# Antibody Fv variants against a Methylobacteriaceae tail assembly chaperone

The target is a tail assembly chaperone from Methylobacteriaceae: MKLKNLKVNAARAEAGDWVGDLPGMDDLRLKVRGFSNADFGAITSREASKVSREQREGGRRDGAPLPHVREQIMVKAMVDAILLDWDGLTDDDGAPIPYTKETATTLLYDPDCRPFRDAVSLAASRVEEFTEDQVQAVSGN

The starting Fv, with heavy chain (HC) and light chain (LC) each numbered sequentially: VH: QVQLQESGAGLVKPSETLSLTCGVAGGLIMIYEWSWIRQPPGKGLEWIGEIYGGFDPVYNPSLKSRVTISVDTSKSQFSLKLSSVTAADTAVYYCARLEDRSTGGEAIAYWGQGTLVTVSS VL: DIQMTQSPSILSASVGDRVTITCRASQSISDNLAWYQQKPGKAPTLVIYDASTLQSGVPSRFSGTESGTEFTLTISSLQPDDFATYYCQQYKSLPFTFGQGTKLEIK

Structure prediction before any mutation:
């Protein structure tokens, strides 16, 4: 285990970067921030604090948000703080589907697109690691 | 494929803190619900609590004052700490992932192998 | 908390028998109920979720039904591999709670 593989690349996680070679995703590349970025936790905490008692366990102010409410908040936080862009997503005719927050929200919320959500999460994990390009640039250039 | 592996000390002294970790396949720790469940030898199952991404953990009220569940995204692990243990806390401890809501509600679909923790002097 | 009461505590049966295990919730849980099978020395495995939906890979001899707050797990033709302890679990409200278990012994 090399030390570089244990490190979290905080700058890359915060600003985001492109990640490719995602399992089952062909040529798809995602521009993502890491989950450790300053905004993700703030968004989930803020949105959770706004949940009405009717949308909480037992209808109580101190109850946990109901599962579907937590899912809505997670999708919002992923759109607002994790998934920034994509390249290589097309419709069935091969025409590009451009990144928009609206389209990202639709894909992340759709249970039939769960592999895409998993790919975004995997990409967010990978962006916190040193890349071979970063290692090569430091050592060779 | 979901693989869960509990790790930590198998022997804990009374009044000390039981500490376990569960290693998870990389990249998924933040978008699924993760749970700890325990089973005293020869007895039934007790749900300890759960955690989902960036949300506060939820605990069984019977244990809430002594339990902490947390996530470490950089290590792809979630953890259990149970303070002030007694012999009554001797059990097999399981980490688990809840099923995807679209395919199984909130049933516990994936269980770790389990690890026995004995509280003894 | 929602209490889950299983019956019987121990059930002895022969290969080929039809067996039924019952679980009663202390209040309405809709269909938010799972059944787990646990063999000695092993972790539990999911058999049924949402009261009646068979988990992938589970033999079709297993089925679940509900009537009000009463839930049943049925094995239509008992096989030697079905020796285990069975637990029901509700997931309608936190904290999630389990029944005390039913030990199914093969004669």
């Amino acid at each position: 285990m090399k030390l570089k593989n244990l490190k979290v690349n905080a700058a890359r996680a915060e600003a985001g970067d492109w990640v490719g070679d995602l399992p089952g995703m062909d040529d798809l590349r995602l521009k993502v921030r890491g989950f450790s970025n300053a905004d993700f936790g703030a968004i989930t905490s803020r949105e959770a604090s706004k949940v009405s008692r009717e949308q909480r366990e037992g209808g109580r102010r101190d109850g946990a948000p109901l599962p579907h409410v937590r899912e809505q908040i997670m999708v919002k936080a992923m759109v607002d703080a994790i998934l920034l862009d994509w390249d290589g997503l097309t419709d069935d005719d091969g025409a590009p589907i451009p990144y928009t927050k609206e389209t990202a929200t639709t894909l992340l919320y759709d249970p039939d697109c769960r592999p895409f959500r998993d790919a975004v999460s995997l990409a967010a994990s990978r962006v916190e690691e040193f890349t071979e390009d970063q290692v090569q640039a430091v050592s060779g250039n | 494929q979901v693989q869960l592996q509990e790790s930590g000390a198998g022997l804990v002294k009374p009044s000390e803190t039981l500490s376990l970790t569960c290693g998870v396949a990389g990249g998924l720790i933040m978008i699924y619900e993760w749970s700890w469940i325990r089973q005293p030898p020869g007895k039934g199952l007790e749900w300890i609590g759960e955690i989902y991404g960036g949300f506060d953990p939820v605990y069984n009220p019977s244990l809430k004052s002594r339990v902490t569940i947390s996530v470490d995204t950089s290590k792809s692990q979630f953890s259990l700490k149970l303070s002030s243990v007694t012999a009554a806390d001797t059990a097999v401890y399981y980490c688990a992932r809840l099923e995807d809501r679209s395919t199984g509600g909130e049933a516990i679909a994936y269980w770790g192998q389990g690890t026995l923790v004995t509280v003894s002097s | 908390d929602i209490q889950m009461t299983q019956s019987p505590s121990i059930l002895s049966a022969s290969v080929g028998d039809r067996v039924t295990i019952t679980c009663r919730a202390s209040q309405s849980i809709s269909d938010n109920l799972a059944w787990y099978q646990q063999k000695p020395g092993k972790a539990p495995t999911l058999v049924i979720y949402d009261a009646s939906t068979l988990q992938s890979g589970v033999p079709s001899r297993f089925s679940g039904t509900e009537s009000g707050t009463e839930f049943t797990l049925t094995i239509s033709s008992l096989q030697p591999d079905d020796f285990a302890t069975y637990y029901c679990q509700q997931y309608k409200s936190l904290p999630f709670t389990f029944g005390q278990g039913t030990k199914l012994e093969i004669k």

All structures and outcomes here are computed predictions, and none comes from a measurement.

## 1. HC M30L

Q: Can leucine stand in for methionine in CDR-H1, as in HC M30L?

A: The mutant ranks far worse than the starting design, which remains the running best. HC Met30 lies against target Phe35 and Phe40, whereas the leucine mutant cannot be placed reliably. Both side chains are hydrophobic, so shape probably matters: flexible methionine may fit against these rings where branched leucine cannot.

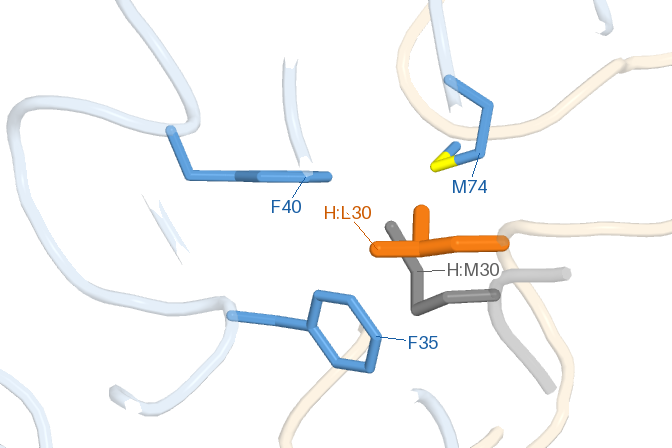
HC M30L, with the old side chain in gray, the new one in orange, and target Phe35, Phe40 and Met74 in blue. The close-ups each come from a single predicted structure, whose polar contacts are dashed; the description keeps to bonds found in a majority of the models.

## 2. HC L28P

Q: What does HC L28P do in the same loop?

A: Computed binding goes down, and leucine stays. HC Leu28 touches target Asp118, and proline touches both Asp118 and Ser121. However, neighboring HC Gly27 loses its backbone hydrogen bond to target Ser121, suggesting that proline constrains the loop unfavorably.

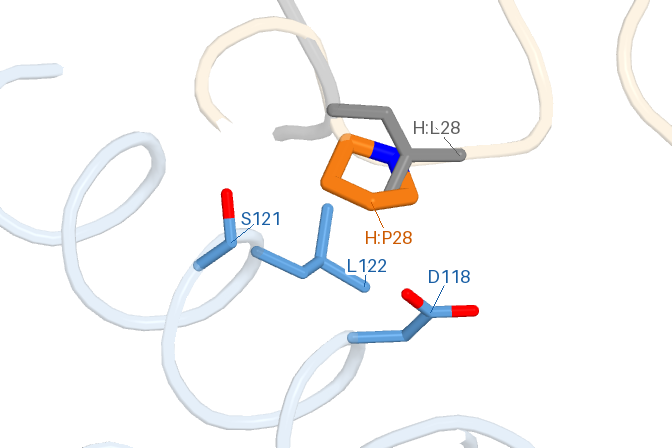
HC L28P beside target Asp118, Ser121 and Leu122.

## 3. HC E106A

Q: What happens when HC E106A removes a charge from CDR-H3?

A: The replacement is predicted to be beneficial, making this mutant the running best. The glutamate rests on target Pro67 and forms a salt bridge with Arg70, while alanine makes no lasting contact. Elsewhere, HC Ile31 trades packing against target Asp118 for Phe35, and HC Asp100 gains packing against target Arg114. Because HC Glu33 and Glu50 already pair with target Arg70, another carboxylate may not repay the cost of shedding its water.

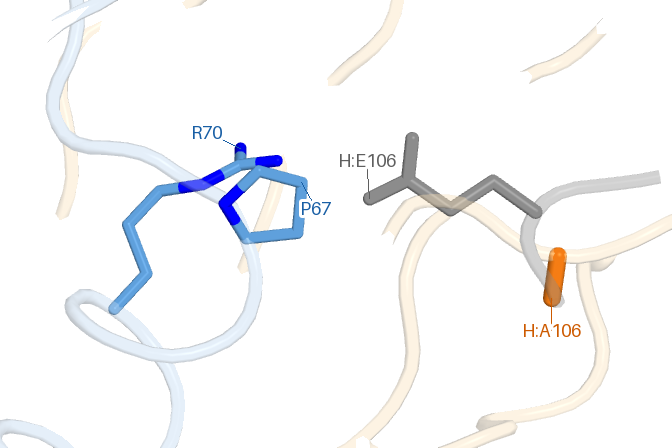
HC E106A with target Pro67 and Arg70.

## 4. HC Y32R+Y52D

Q: How does HC Y32R+Y52D fare, with charges replacing tyrosines in CDR-H1 and CDR-H2?

A: It is predicted to be severely damaging and is dropped. In the running best, HC Tyr32 contacts target Arg114 and hydrogen-bonds to Asp118. HC Tyr52 lies against target Arg70 and Met74 and hydrogen-bonds to Glu71 and Arg117. The mutant has no dependable binding geometry. Lost aromatic packing is a plausible cause, but neither replacement can be blamed alone.

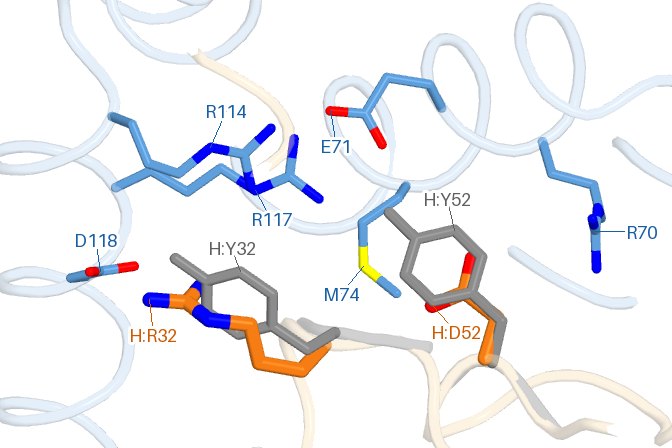
HC Y32R+Y52D laid onto the earlier design's pose, with target Arg70, Glu71, Met74, Arg114, Arg117 and Asp118.

## 5. HC G53Y

Q: What comes of adding a ring to CDR-H2 with HC G53Y?

A: Computed binding falls sharply, so glycine is kept. HC Gly53 only grazes target Met74, and with tyrosine the arrangement of the complex becomes uncertain. So slight a contact does not explain the loss; the loop may need glycine's small size or backbone freedom.

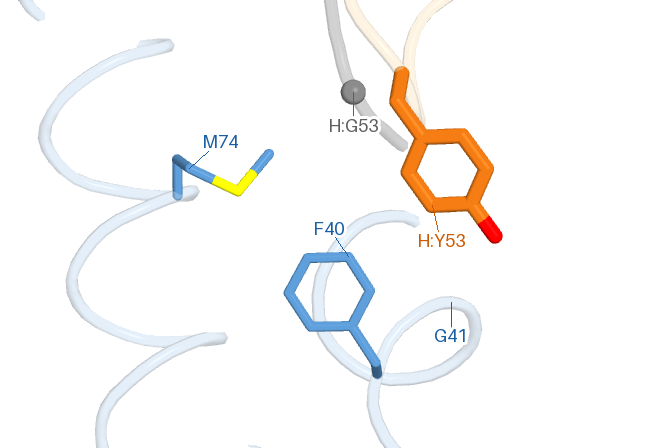
HC G53Y near target Phe40, Gly41 and Met74.

## 6. HC L28H

Q: Back in CDR-H1, how does HC L28H compare with the running best?

A: It ranks far worse and is set aside. Leucine's contact with target Asp118 gives way to a complex that cannot be modelled with confidence. Since proline also ranks below leucine, this position may prefer a nonpolar side chain that leaves the backbone unconstrained.

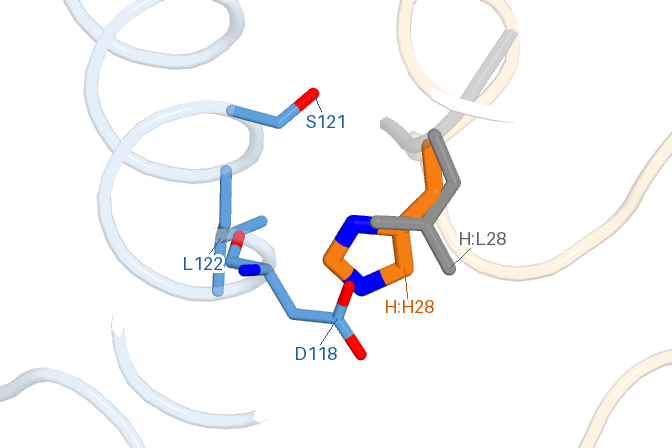
HC L28H laid onto the earlier design's pose, beside target Asp118, Ser121 and Leu122.

## 7. HC G27Q + LC L94Y

Q: What if CDR-H1 and CDR-L3 change together, in HC G27Q + LC L94Y?

A: The pair is predicted to destabilize the complex greatly, and neither replacement is kept. Beforehand, the HC Gly27 backbone hydrogen-bonds to target Ser121, while LC Leu94 holds target Glu57 through packing and a backbone hydrogen bond. Afterward, no trustworthy placement emerges. Either larger side chain could disturb these backbone contacts.

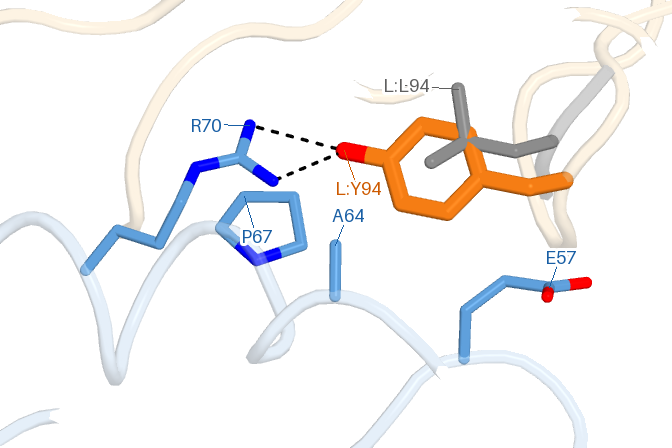
LC L94Y with target Glu57, Ala64, Pro67 and Arg70.

## 8. HC M30F+G104V

Q: What is the effect of HC M30F+G104V, which adds hydrophobic bulk to CDR-H1 and CDR-H3?

A: The predicted effect is strongly deleterious, leaving the running best unchanged. HC Met30 sits against target Phe35 and Phe40, and HC Gly104 brushes target Pro67; the mutant's contacts are too uncertain to describe. Like HC M30L, this fits a preference for methionine, although valine could be responsible instead.

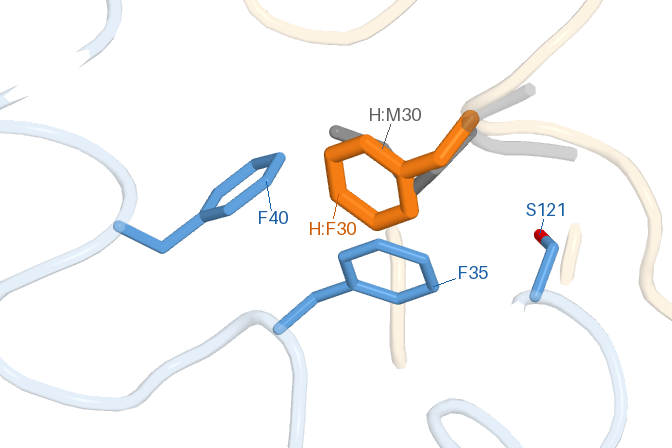
HC M30F with target Phe35, Phe40 and Ser121.

## 9. HC F55L

Q: How does an aliphatic side chain serve in place of a CDR-H2 ring, in HC F55L?

A: Computed binding goes down steeply, and phenylalanine stays. HC Phe55 nestles among target Ala48, Arg70, Ile73 and Met74, all in helices. The mutant finds no convincing fit, perhaps because leucine is too small to span this patch.

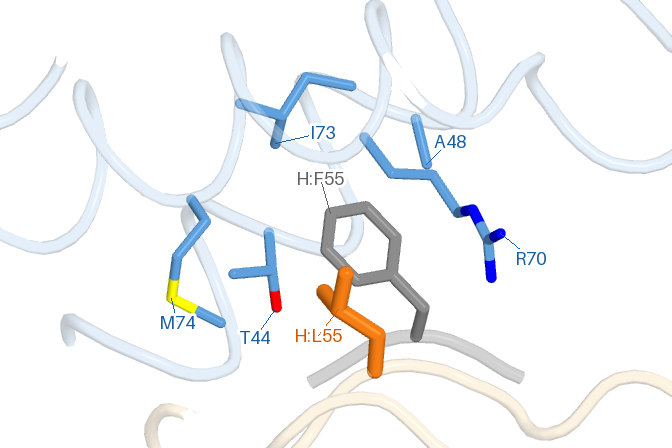
HC F55L laid onto the earlier design's pose, among target Thr44, Ala48, Arg70, Ile73 and Met74.

## 10. HC E33F+S102K

Q: What follows from HC E33F+S102K, which puts a ring in CDR-H1 and a positive charge in CDR-H3?

A: The mutant ranks better and becomes the running best, retaining HC E106A. HC Glu33's salt bridge to target Arg70 gives way to phenylalanine packing against Pro67 and Glu71. HC Ser102 has no regular partner, whereas lysine reaches target Pro111.

Elsewhere, HC Asp100 gains a salt bridge to target Arg117, and HC Ile31 leaves target Phe35. HC Tyr52 loses its hydrogen bonds to target Glu71 and Arg117 but now packs against Glu71. The new contacts seem to outweigh the losses, though the credit cannot be divided between the replacements.

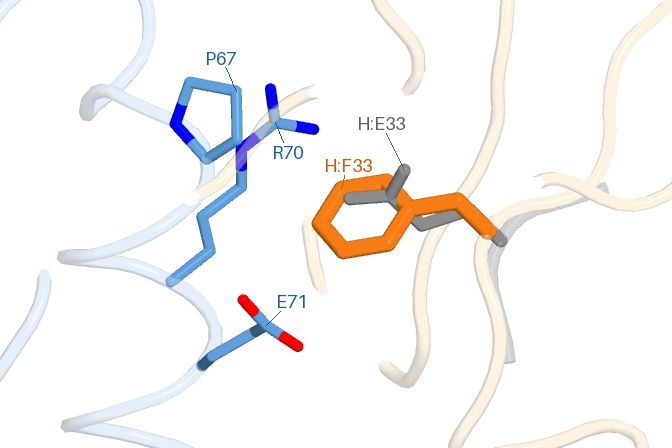
HC E33F with target Pro67, Arg70 and Glu71.

## 11. HC G104A

Q: What does an extra methyl group do in CDR-H3, in HC G104A?

A: It is predicted to be neutral, and the running best keeps glycine. The glancing contact with target Pro67 disappears, while HC Arg101 settles against that proline. At this stage, the position appears to contribute little directly.

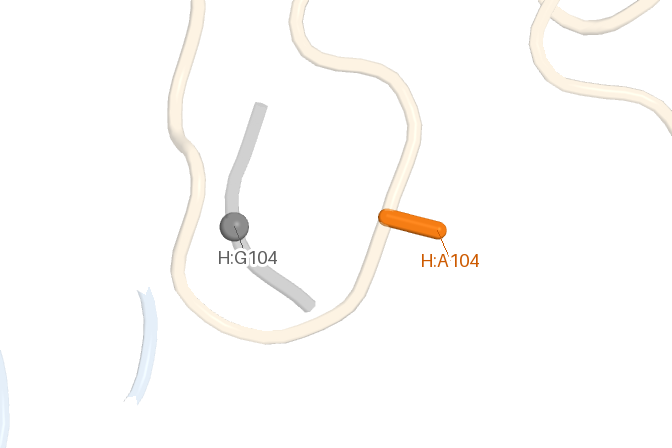
HC G104A, with the old binder laid onto the new pose and no target residue close enough to draw.

## 12. HC G27M+G105A

Q: Where does HC G27M+G105A rank, with a glycine replaced in both CDR-H1 and CDR-H3?

A: It ranks far worse and is not carried forward. HC Met27 keeps the backbone hydrogen bond to target Ser121 and adds packing against Leu122 and Ser125. HC Ala105 skims target Pro67, where glycine has no persistent contact. These contacts do not explain the decline. Both mutants that replace HC Gly27 fare badly, hinting that its flexibility matters, but neither isolates it.

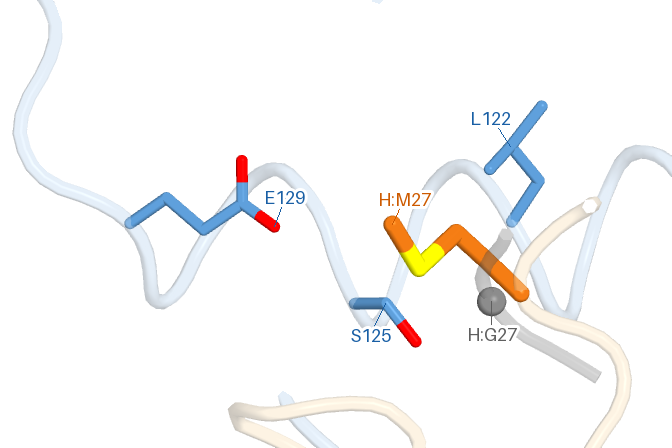
HC G27M near target Leu122, Ser125 and Glu129.

## 13. HC D100V

Q: What happens when HC D100V turns a CDR-H3 acid into a hydrophobic residue?

A: Computed binding goes up, and the replacement joins the running best. HC Asp100 forms salt bridges with target Arg114 and Arg117, but also sits near the like charge of Glu71. Valine instead packs against target Pro67, His68 and Glu71.

Along the loop, HC Gly104 gains backbone hydrogen bonding to target His68, HC Ala106 meets target Pro67, and HC Lys102 leaves target Pro111. Relief of repulsion and a closer loop fit plausibly outweigh the lost salt bridges.

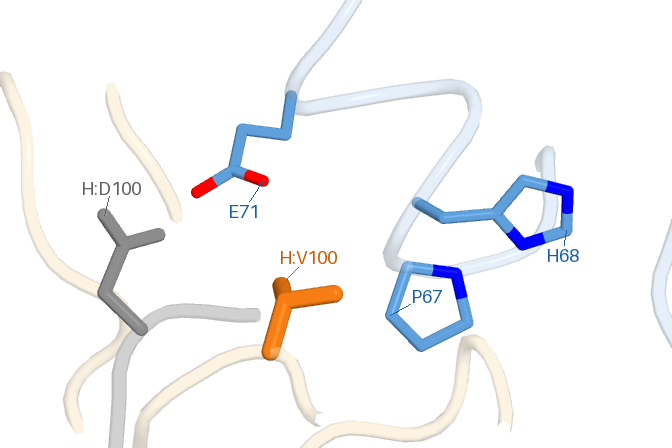
HC D100V, with the old binder laid onto the new pose, beside target Pro67, His68 and Glu71.

## 14. HC Y32F

Q: What does removing a hydroxyl from CDR-H1 do, in HC Y32F?

A: The replacement is predicted to be highly damaging, so tyrosine stays. Phenylalanine still touches target Asp118 and adds Arg117, but loses the hydrogen bond to Asp118. Elsewhere, HC Phe55 leaves target Ala48, and HC Gly104 loses some hydrogen bonding to target His68. HC Ile31 and Phe55 gain contact with target Met74, and HC Tyr52 hydrogen-bonds to target Glu71, evidently without compensating. The hydroxyl probably helps align the wider interface.

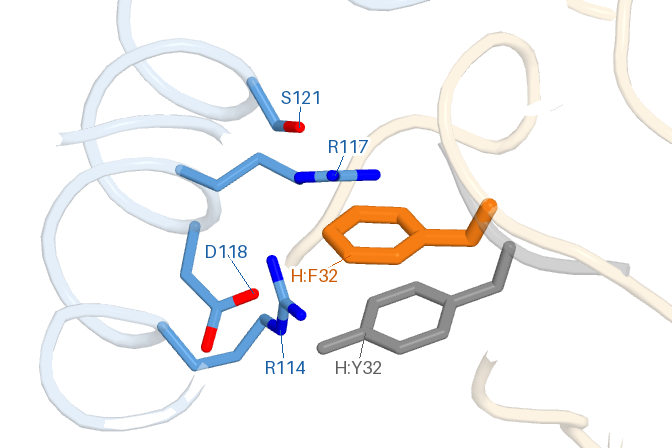
HC Y32F with target Arg114, Arg117, Asp118 and Ser121.

## What the target wants from a binder

The best design overall carries HC E33F+D100V+S102K+E106A. It ranks far better than the start, and its interface is predicted with confidence.

Its sequence is: VH: QVQLQESGAGLVKPSETLSLTCGVAGGLIMIYFWSWIRQPPGKGLEWIGEIYGGFDPVYNPSLKSRVTISVDTSKSQFSLKLSSVTAADTAVYYCARLEVRKTGGAAIAYWGQGTLVTVSS VL: DIQMTQSPSILSASVGDRVTITCRASQSISDNLAWYQQKPGKAPTLVIYDASTLQSGVPSRFSGTESGTEFTLTISSLQPDDFATYYCQQYKSLPFTFGQGTKLEIK

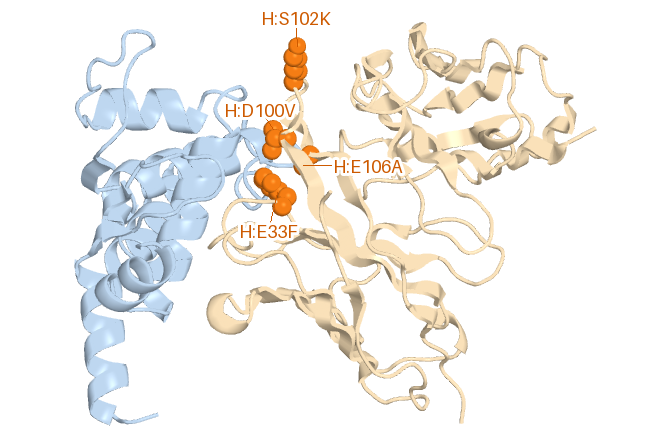
The whole final complex, with the target in pale blue, the binder in pale orange and the HC E33F+D100V+S102K+E106A side chains as orange spheres.

In CDR-H1, the predictions favor flexible, hydrophobic HC Met30 against target Phe35 and Phe40, with nonpolar HC Leu28 and the HC Tyr32 hydroxyl at target Asp118. The best design also keeps the HC Gly27 backbone bonded to target Ser121, and HC Ile31 against target Phe35, Met78, Arg117 and Ser121.

Along the target helix from Pro67 to Met74, they favor mostly uncharged packing: aromatic HC Phe33, Tyr52 and Phe55, and small aliphatic HC Val100 and Ala106. Polar support comes from the HC Glu50 salt bridge to target Arg70, and from the backbones of HC Gly104 and LC Leu94, bonded to target His68 and Glu57 respectively.

The predictions disfavor crowding this helix with acidic side chains, even ones that form salt bridges. They also argue against proline or histidine at HC 28, leucine at HC 30 or 55, a bulky ring at HC 53, and loss of the hydroxyl at HC 32.